Interviewer: The target is a bacterial response regulator, possibly just one domain of it: MIKRILVIDDDEAIRKVFLLALEGTSFQVDTVSSGEKGIEMVQEQSYDLIYIDLKMPGMNGVDTLKKIRKINPDIPVYIITAYYGEFADQLTKAQADGLNFELMMKPLTMDQIVCLTRGILEGSTLY

The starting nanobody, numbered sequentially along its chain, is: EVKLVESGGGLVQPGGSLRLSCAASGSTSNFLLMGWYRQTPGKQRDLVADIVYYKYITYGDSVKGRFTISRDNTKNTVYLQMNSLKPEDTAVYYCYGLDDFSEHYWGQGTQVTVSS

Predicted starting complex, target first:
Amino acid sequence: MIKRILVIDDDEAIRKVFLLALEGTSFQVDTVSSGEKGIEMVQEQSYDLIYIDLKMPGMNGVDTLKKIRKINPDIPVYIITAYYGEFADQLTKAQADGLNFELMMKPLTMDQIVCLTRGILEGSTLY
Amino acid sequence: EVKLVESGGGLVQPGGSLRLSCAASGSTSNFLLMGWYRQTPGKQRDLVADIVYYKYITYGDSVKGRFTISRDNTKNTVYLQMNSLKPEDTAVYYCYGLDDFSEHYWGQGTQVTVSS
């Protein structure tokens, strides 16, 4: 069964980096430019892993995840963030309130994207 | 402070060639992507070419087969070889970079003019 990944990031260059990092894998990668479109994609098909950029115009990554969790409580989700991002308090509060997600910390590398994705979707891999 | 500095622009006759260079200066940065955009008066910047890392390349449709992008990661430098230049290639060419913290960088631009 083909594993499906959704990348939600308003930055076209970042979406391109994910597509190119994962092109050598067997995974199907869909990208969308907004939280709203990401929610629509999750309603329309199943995903095995979701990456969400934290800082997006309109609906940010935490708000996007809250709505996705109403559709599917269990999909692995990684929110992409800088260590000292402006949303640190919101992330801490969301986790304290039981919102289920992990963090993918900048700086981003192509090796990090591939290694993390394979580790999640193909079983345990050392970080 | 990281700066992108373009060079190599100028005036050239139709059918000619130019090579643009762009170097990152300042503190070290790891660029995921570097590339070139161009802008004519009254229009938005259009992608000319970009390169992810040093091998995954995208070209704008109007430059395919004529322009070649390359990158030297050891010098944090990107190049644009422009061959078979046409008057419609006249524009300000901007260097662009995306670092591994998702920060965007733009150069000041260099004028390329293709005219008889």

All structures and outcomes here are computed by a prediction model, and real binding may differ.

What happens to the nanobody with L32G, D50F, F101L and S102T together?

Designer: L32 in CDR1 rests on target V17, and D50 in CDR2 forms a salt bridge with target K16. In CDR3, F101 lies against target K106 and P107, while S102 touches target I14 and hydrogen-bonds to K106. The mutant is predicted to destabilize the complex severely, leaving no reliable pose. Lost charge pairing and reduced packing could both contribute.

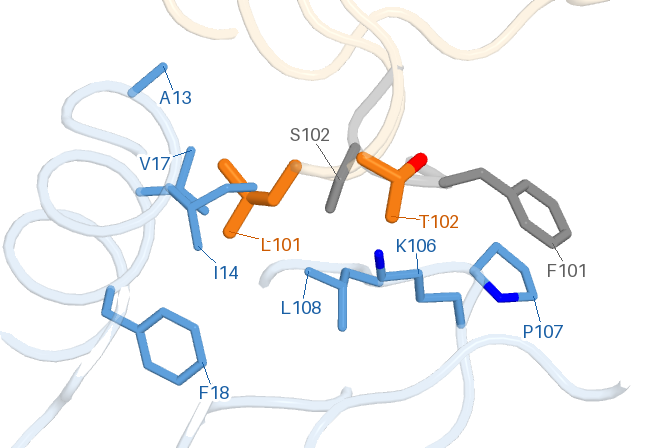
F101L and S102T overlaid on the earlier pose near I14, K106 and P107, with old side chains gray, new ones orange and target residues blue. Here and below, any dashes link polar atoms that lie close in one sampled model; the text follows the consensus of the predictions, so the two can differ.

Interviewer: What about D100G?

Designer: D100 in CDR3 touches target P107 and makes a backbone-to-backbone hydrogen bond with target L108. The replacement is predicted to strengthen binding, so this becomes the working design. The P107 contact goes, but the hydrogen bond needs no side chain and survives, and binder L32 now reaches target T109. Glycine may let the loop settle more comfortably.

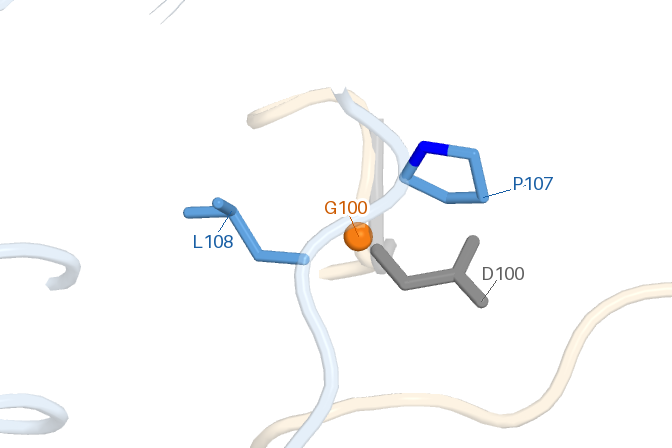
D100G beside target P107 and L108.

Interviewer: And K55R in CDR2?

Designer: K55 has no lasting contact with the target. Predicted binding is essentially unchanged, and the working design keeps lysine. Arginine finds no steady partner either, which probably explains the indifference.

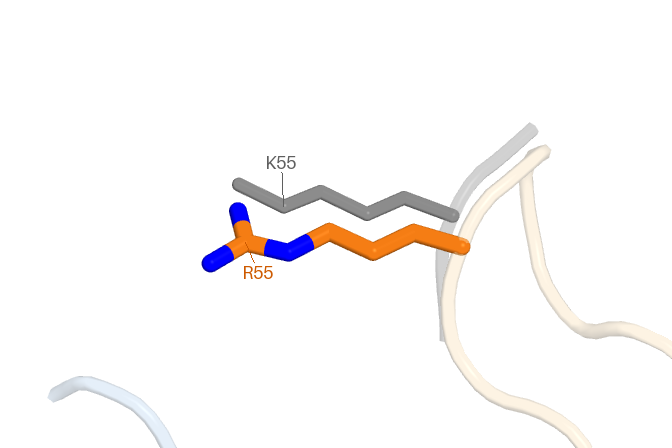
K55R, with no target residue near enough to draw.

Interviewer: How does L98Y with G100Q fare?

Designer: L98 in CDR3 sits against A13 and I14 on a target helix, and G100 holds the backbone bond to target L108. Together the replacements are predicted to weaken binding sharply, and no dependable pose emerges. Both add bulk, so crowding is plausible, though I cannot separate their effects.

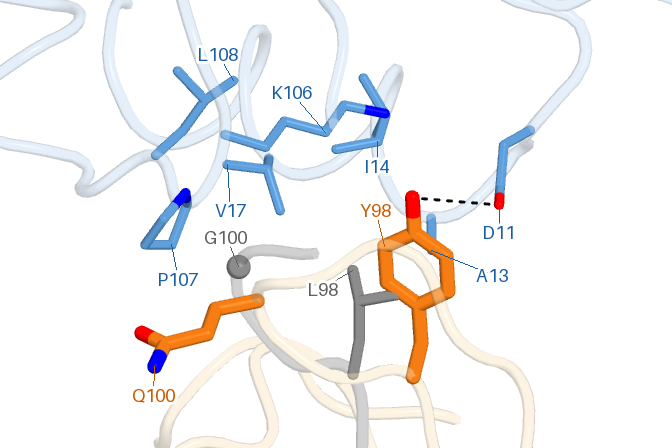
L98Y and G100Q near target A13, I14, P107 and L108.

Interviewer: Suppose it is L98V alone.

Designer: That shortens the side chain touching target A13 and I14. The complex is predicted to be about as stable as before, and leucine stays. Valine keeps A13 but loses I14, suggesting that a smaller hydrophobic residue can suffice here.

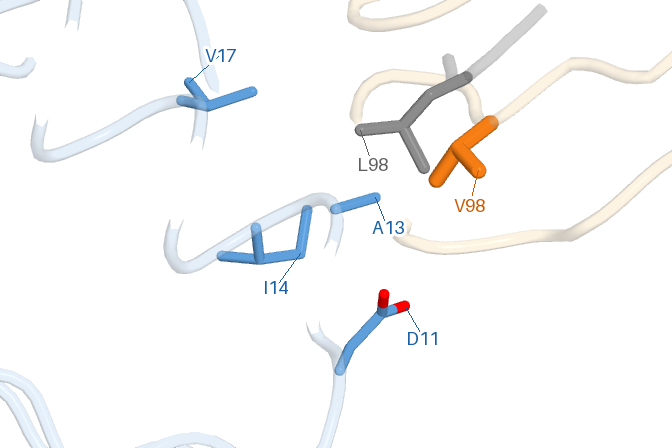
L98V near target A13 and I14.

Interviewer: What do L32N, V52D, F101V and H104S do?

Designer: In the working design, L32 contacts target V17, L108 and T109, and V52 in CDR2 nestles among target V17, L20 and M110. F101 covers target K106 and P107, and H104 in CDR3 hydrogen-bonds to target D11. This set is predicted to destabilize the complex greatly, and the model cannot place the binder with confidence. Putting polar or charged groups against a hydrophobic surface is probably costly, but the CDR3 replacements may matter too.

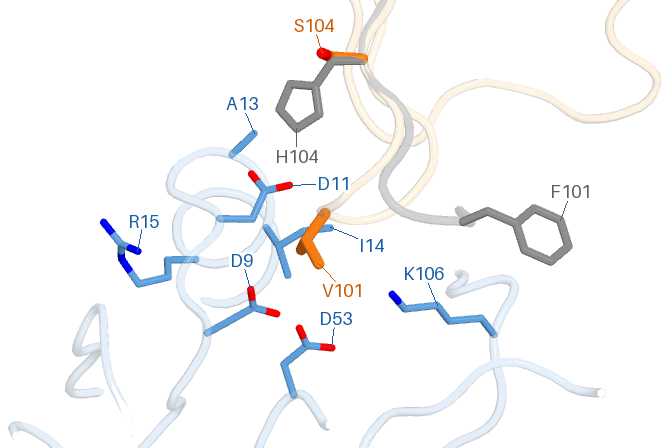
F101V and H104S overlaid on the earlier pose near target D11, I14 and K106.

Interviewer: And the CDR2 pair Y53G and Y56R?

Designer: Both tyrosines lean on target M110, and Y56 also meets target L20. The pair is predicted to weaken binding considerably, with no trustworthy pose. Removing both rings may leave too little covering that hydrophobic patch in this mutant.

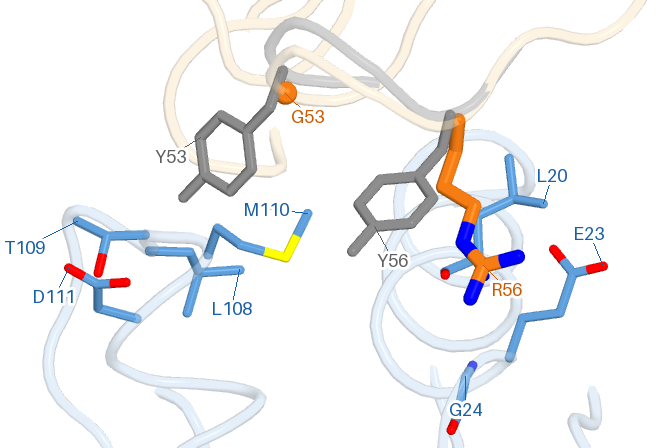
Y53G and Y56R overlaid on the earlier pose near target L20, E23 and M110.

Interviewer: What does L33P do in CDR1?

Designer: L33 only grazes target K16 at this stage. The replacement is predicted to destabilize the complex badly, and the binder's placement becomes uncertain. So faint a contact hardly explains that. Proline restricts the backbone and lacks an amide hydrogen, so it may distort the binder itself.

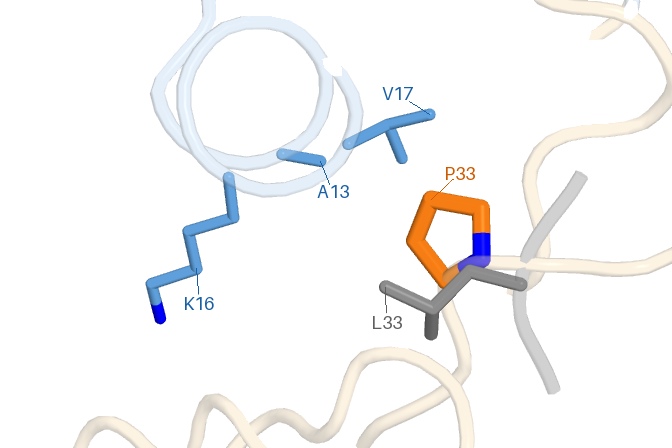
L33P near target A13, K16 and V17.

Interviewer: How about D50M with V52R?

Designer: D50 supplies the salt bridge to target K16, and V52 fits against target V17, L20 and M110. These replacements are predicted to weaken binding drastically, without yielding a credible pose. Methionine cannot pair with lysine's charge, and arginine brings a long, charged side chain into a hydrophobic spot. Either could be responsible.

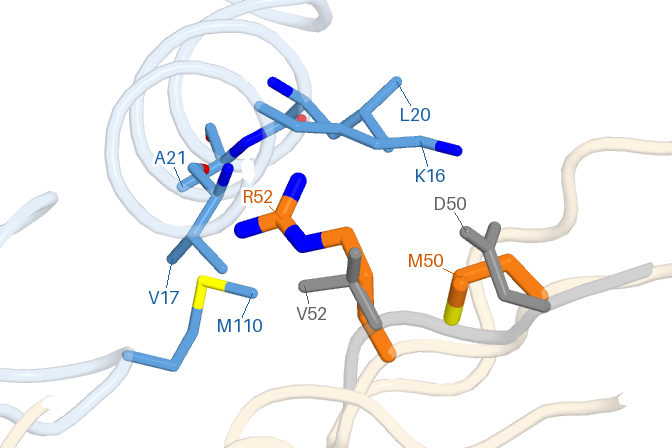
D50M and V52R overlaid on the earlier pose near target K16, V17, L20 and M110.

Interviewer: And L98N?

Designer: Again the leucine against target A13 and I14 is replaced. Asparagine is predicted to destabilize the complex markedly, and no convincing pose remains. It is close to leucine in size, and the smaller valine is tolerated, so polarity is the likely problem: its amide would give up water to face nonpolar side chains.

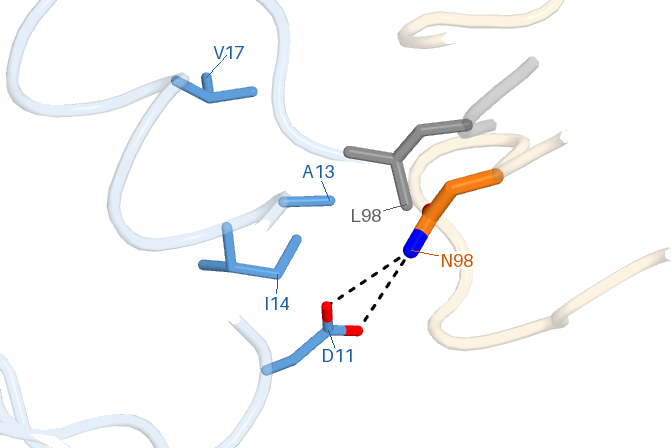
L98N near target A13, I14 and V17.

Interviewer: What if Y53G and Y56R come with K55R and T58L?

Designer: All four are in CDR2. Y53 touches target M110, Y56 touches target L20 and M110, K55 has no steady partner, and T58 just brushes target K16. The combination is predicted to stabilize the complex, and all four enter the working design.

L58 now packs against target K16 and L20, R56 keeps both of the tyrosine's contacts, and G53 barely reaches M110. The binder's framework Y37 also gains a hydrogen bond to K16. Since Y53G and Y56R fare poorly as a pair and K55R alone is neutral, the added packing from L58 plausibly makes the difference, although no mutant tests it alone.

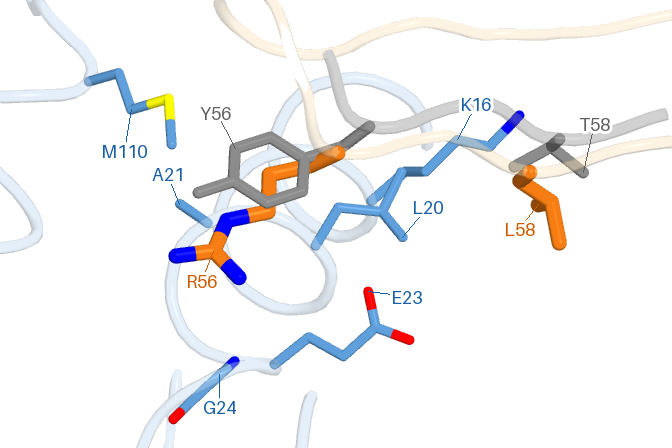
Y56R and T58L near target K16, L20, E23 and M110.

Interviewer: From there, what about R56Y, L58T, L98F and G100D?

Designer: R56 lies on target L20 and M110, L58 on target K16 and L20, and L98 on target A13 and I14, while G100 bonds to the backbone of target L108. The mutant is predicted to weaken binding substantially.

Y56 retains only L20, T58 scarcely meets K16, and binder S102 loses target I14. F98 adds target D11 and D100 regains target P107, so extra contacts need not mean a better fit. Thinner CDR2 packing and a more crowded CDR3 may share the blame.

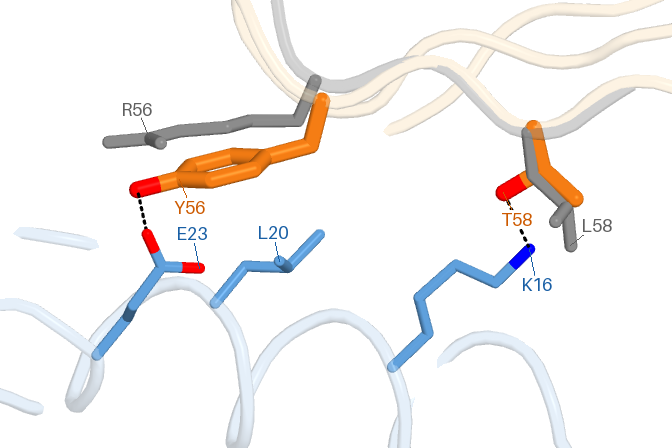
R56Y and L58T near target K16, L20 and E23, with the old binder laid onto the new pose.

Interviewer: Take G53I with S102Y.

Designer: G53 is at the fringe of target M110, while S102 touches target I14 and hydrogen-bonds to target K106. A large destabilization of the complex is predicted, with no well-defined pose. Position 53 holds a bulky tyrosine in earlier designs, so I suspect crowding at 102 more, but neither replacement is isolated.

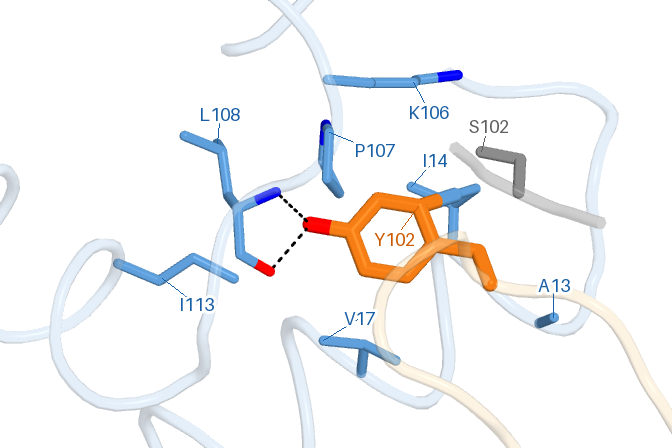
S102Y near target I14, V17, K106 and P107.

Interviewer: And Y54D with F101Y?

Designer: Y54 in CDR2 makes no consistent target contact, and F101 rests on target K106 and P107. This pair is predicted to strengthen binding, and both join the working design. Y101 keeps the same partners, with its ring well suited to lying against proline and the hydrocarbon part of lysine. D54 still has no steady partner. The contacts explain neither the gain nor which replacement provides it.

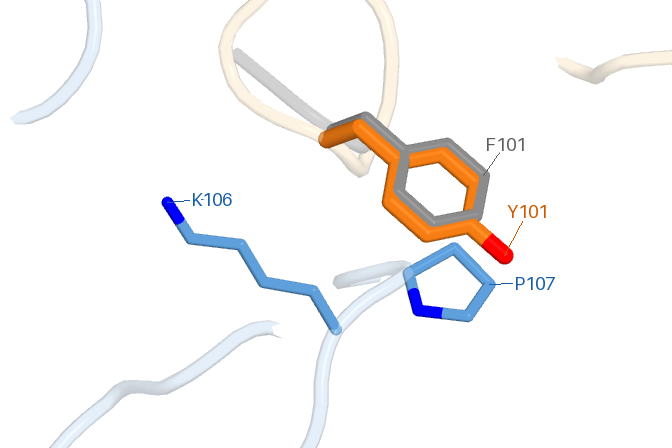
F101Y beside target K106 and P107.

Interviewer: What comes of L33I and L98I?

Designer: L33 now packs against target K16 and V17, and L98 against target A13 and I14. The two isomer swaps are predicted to destabilize the complex strongly, so both leucines stay.

I33 shifts to A13 and V17, and I98 keeps only A13. Binder Y37 loses its hydrogen bond to K16, D50 its packing on K16, and R56 its contact with target M110. Isoleucine branches closer to the backbone and may nudge the binder out of position. Valine branches similarly and is tolerated at 98, which casts some suspicion on 33.

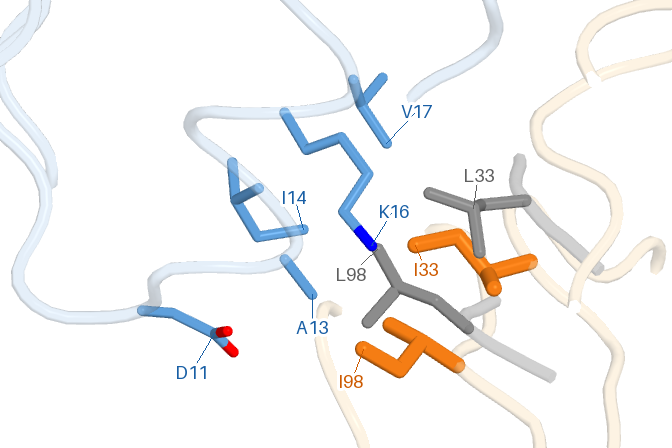
L33I and L98I near target A13, I14, K16 and V17.

Interviewer: And Y101V?

Designer: Y101 spans target K106 and P107. Valine is predicted to weaken binding by a wide margin. It still touches P107 but loses K106, suggesting that this position needs the reach and flat face of a ring.

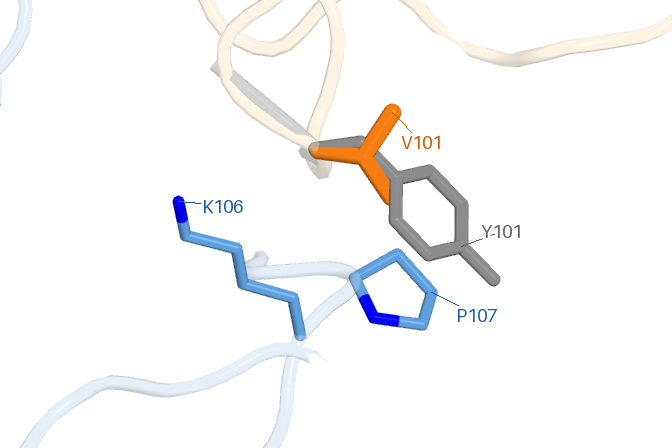
Y101V beside target K106 and P107.

Interviewer: Which design comes out best, and what does this target want from a binder?

Designer: The best carries Y53G, Y54D, K55R, Y56R, T58L, D100G and F101Y. It is predicted to bind far more strongly than the starting nanobody, with a confidently modelled interface: EVKLVESGGGLVQPGGSLRLSCAASGSTSNFLLMGWYRQTPGKQRDLVADIVGDRRILYGDSVKGRFTISRDNTKNTVYLQMNSLKPEDTAVYYCYGLDGYSEHYWGQGTQVTVSS

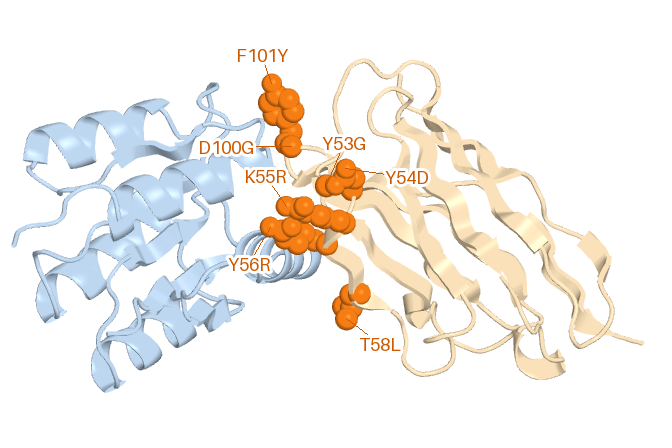
The final complex, with the target pale blue, the binder pale orange and side chains that differ from the start as orange spheres.

Designer: The predictions favor hydrophobic cover for the target's helical surface. Binder L32, L33 and V52 surround target V17, V52 and L58 meet target L20, and leucine or valine at 98 sits on target A13. Binder R56, in the company of L58, packs on target L20 and M110 and hydrogen-bonds to the backbone of L20.

Polar partners frame that patch: binder D50 and Y37 engage target K16, and H104 engages target D11. Along the target's K106 to L108 loop, the predictions favor glycine at binder position 100 with its backbone bond, an aromatic ring at 101 and a small hydrogen-bonding serine at 102. Positions 54 and 55 make no steady contact.

The clearest things to avoid are proline at 33, asparagine at 98 and valine at 101. Charge at 52, loss of the acid at 50, and bulky rings at 98 or 102 also look unfavorable, though that evidence comes only from mutants with several replacements.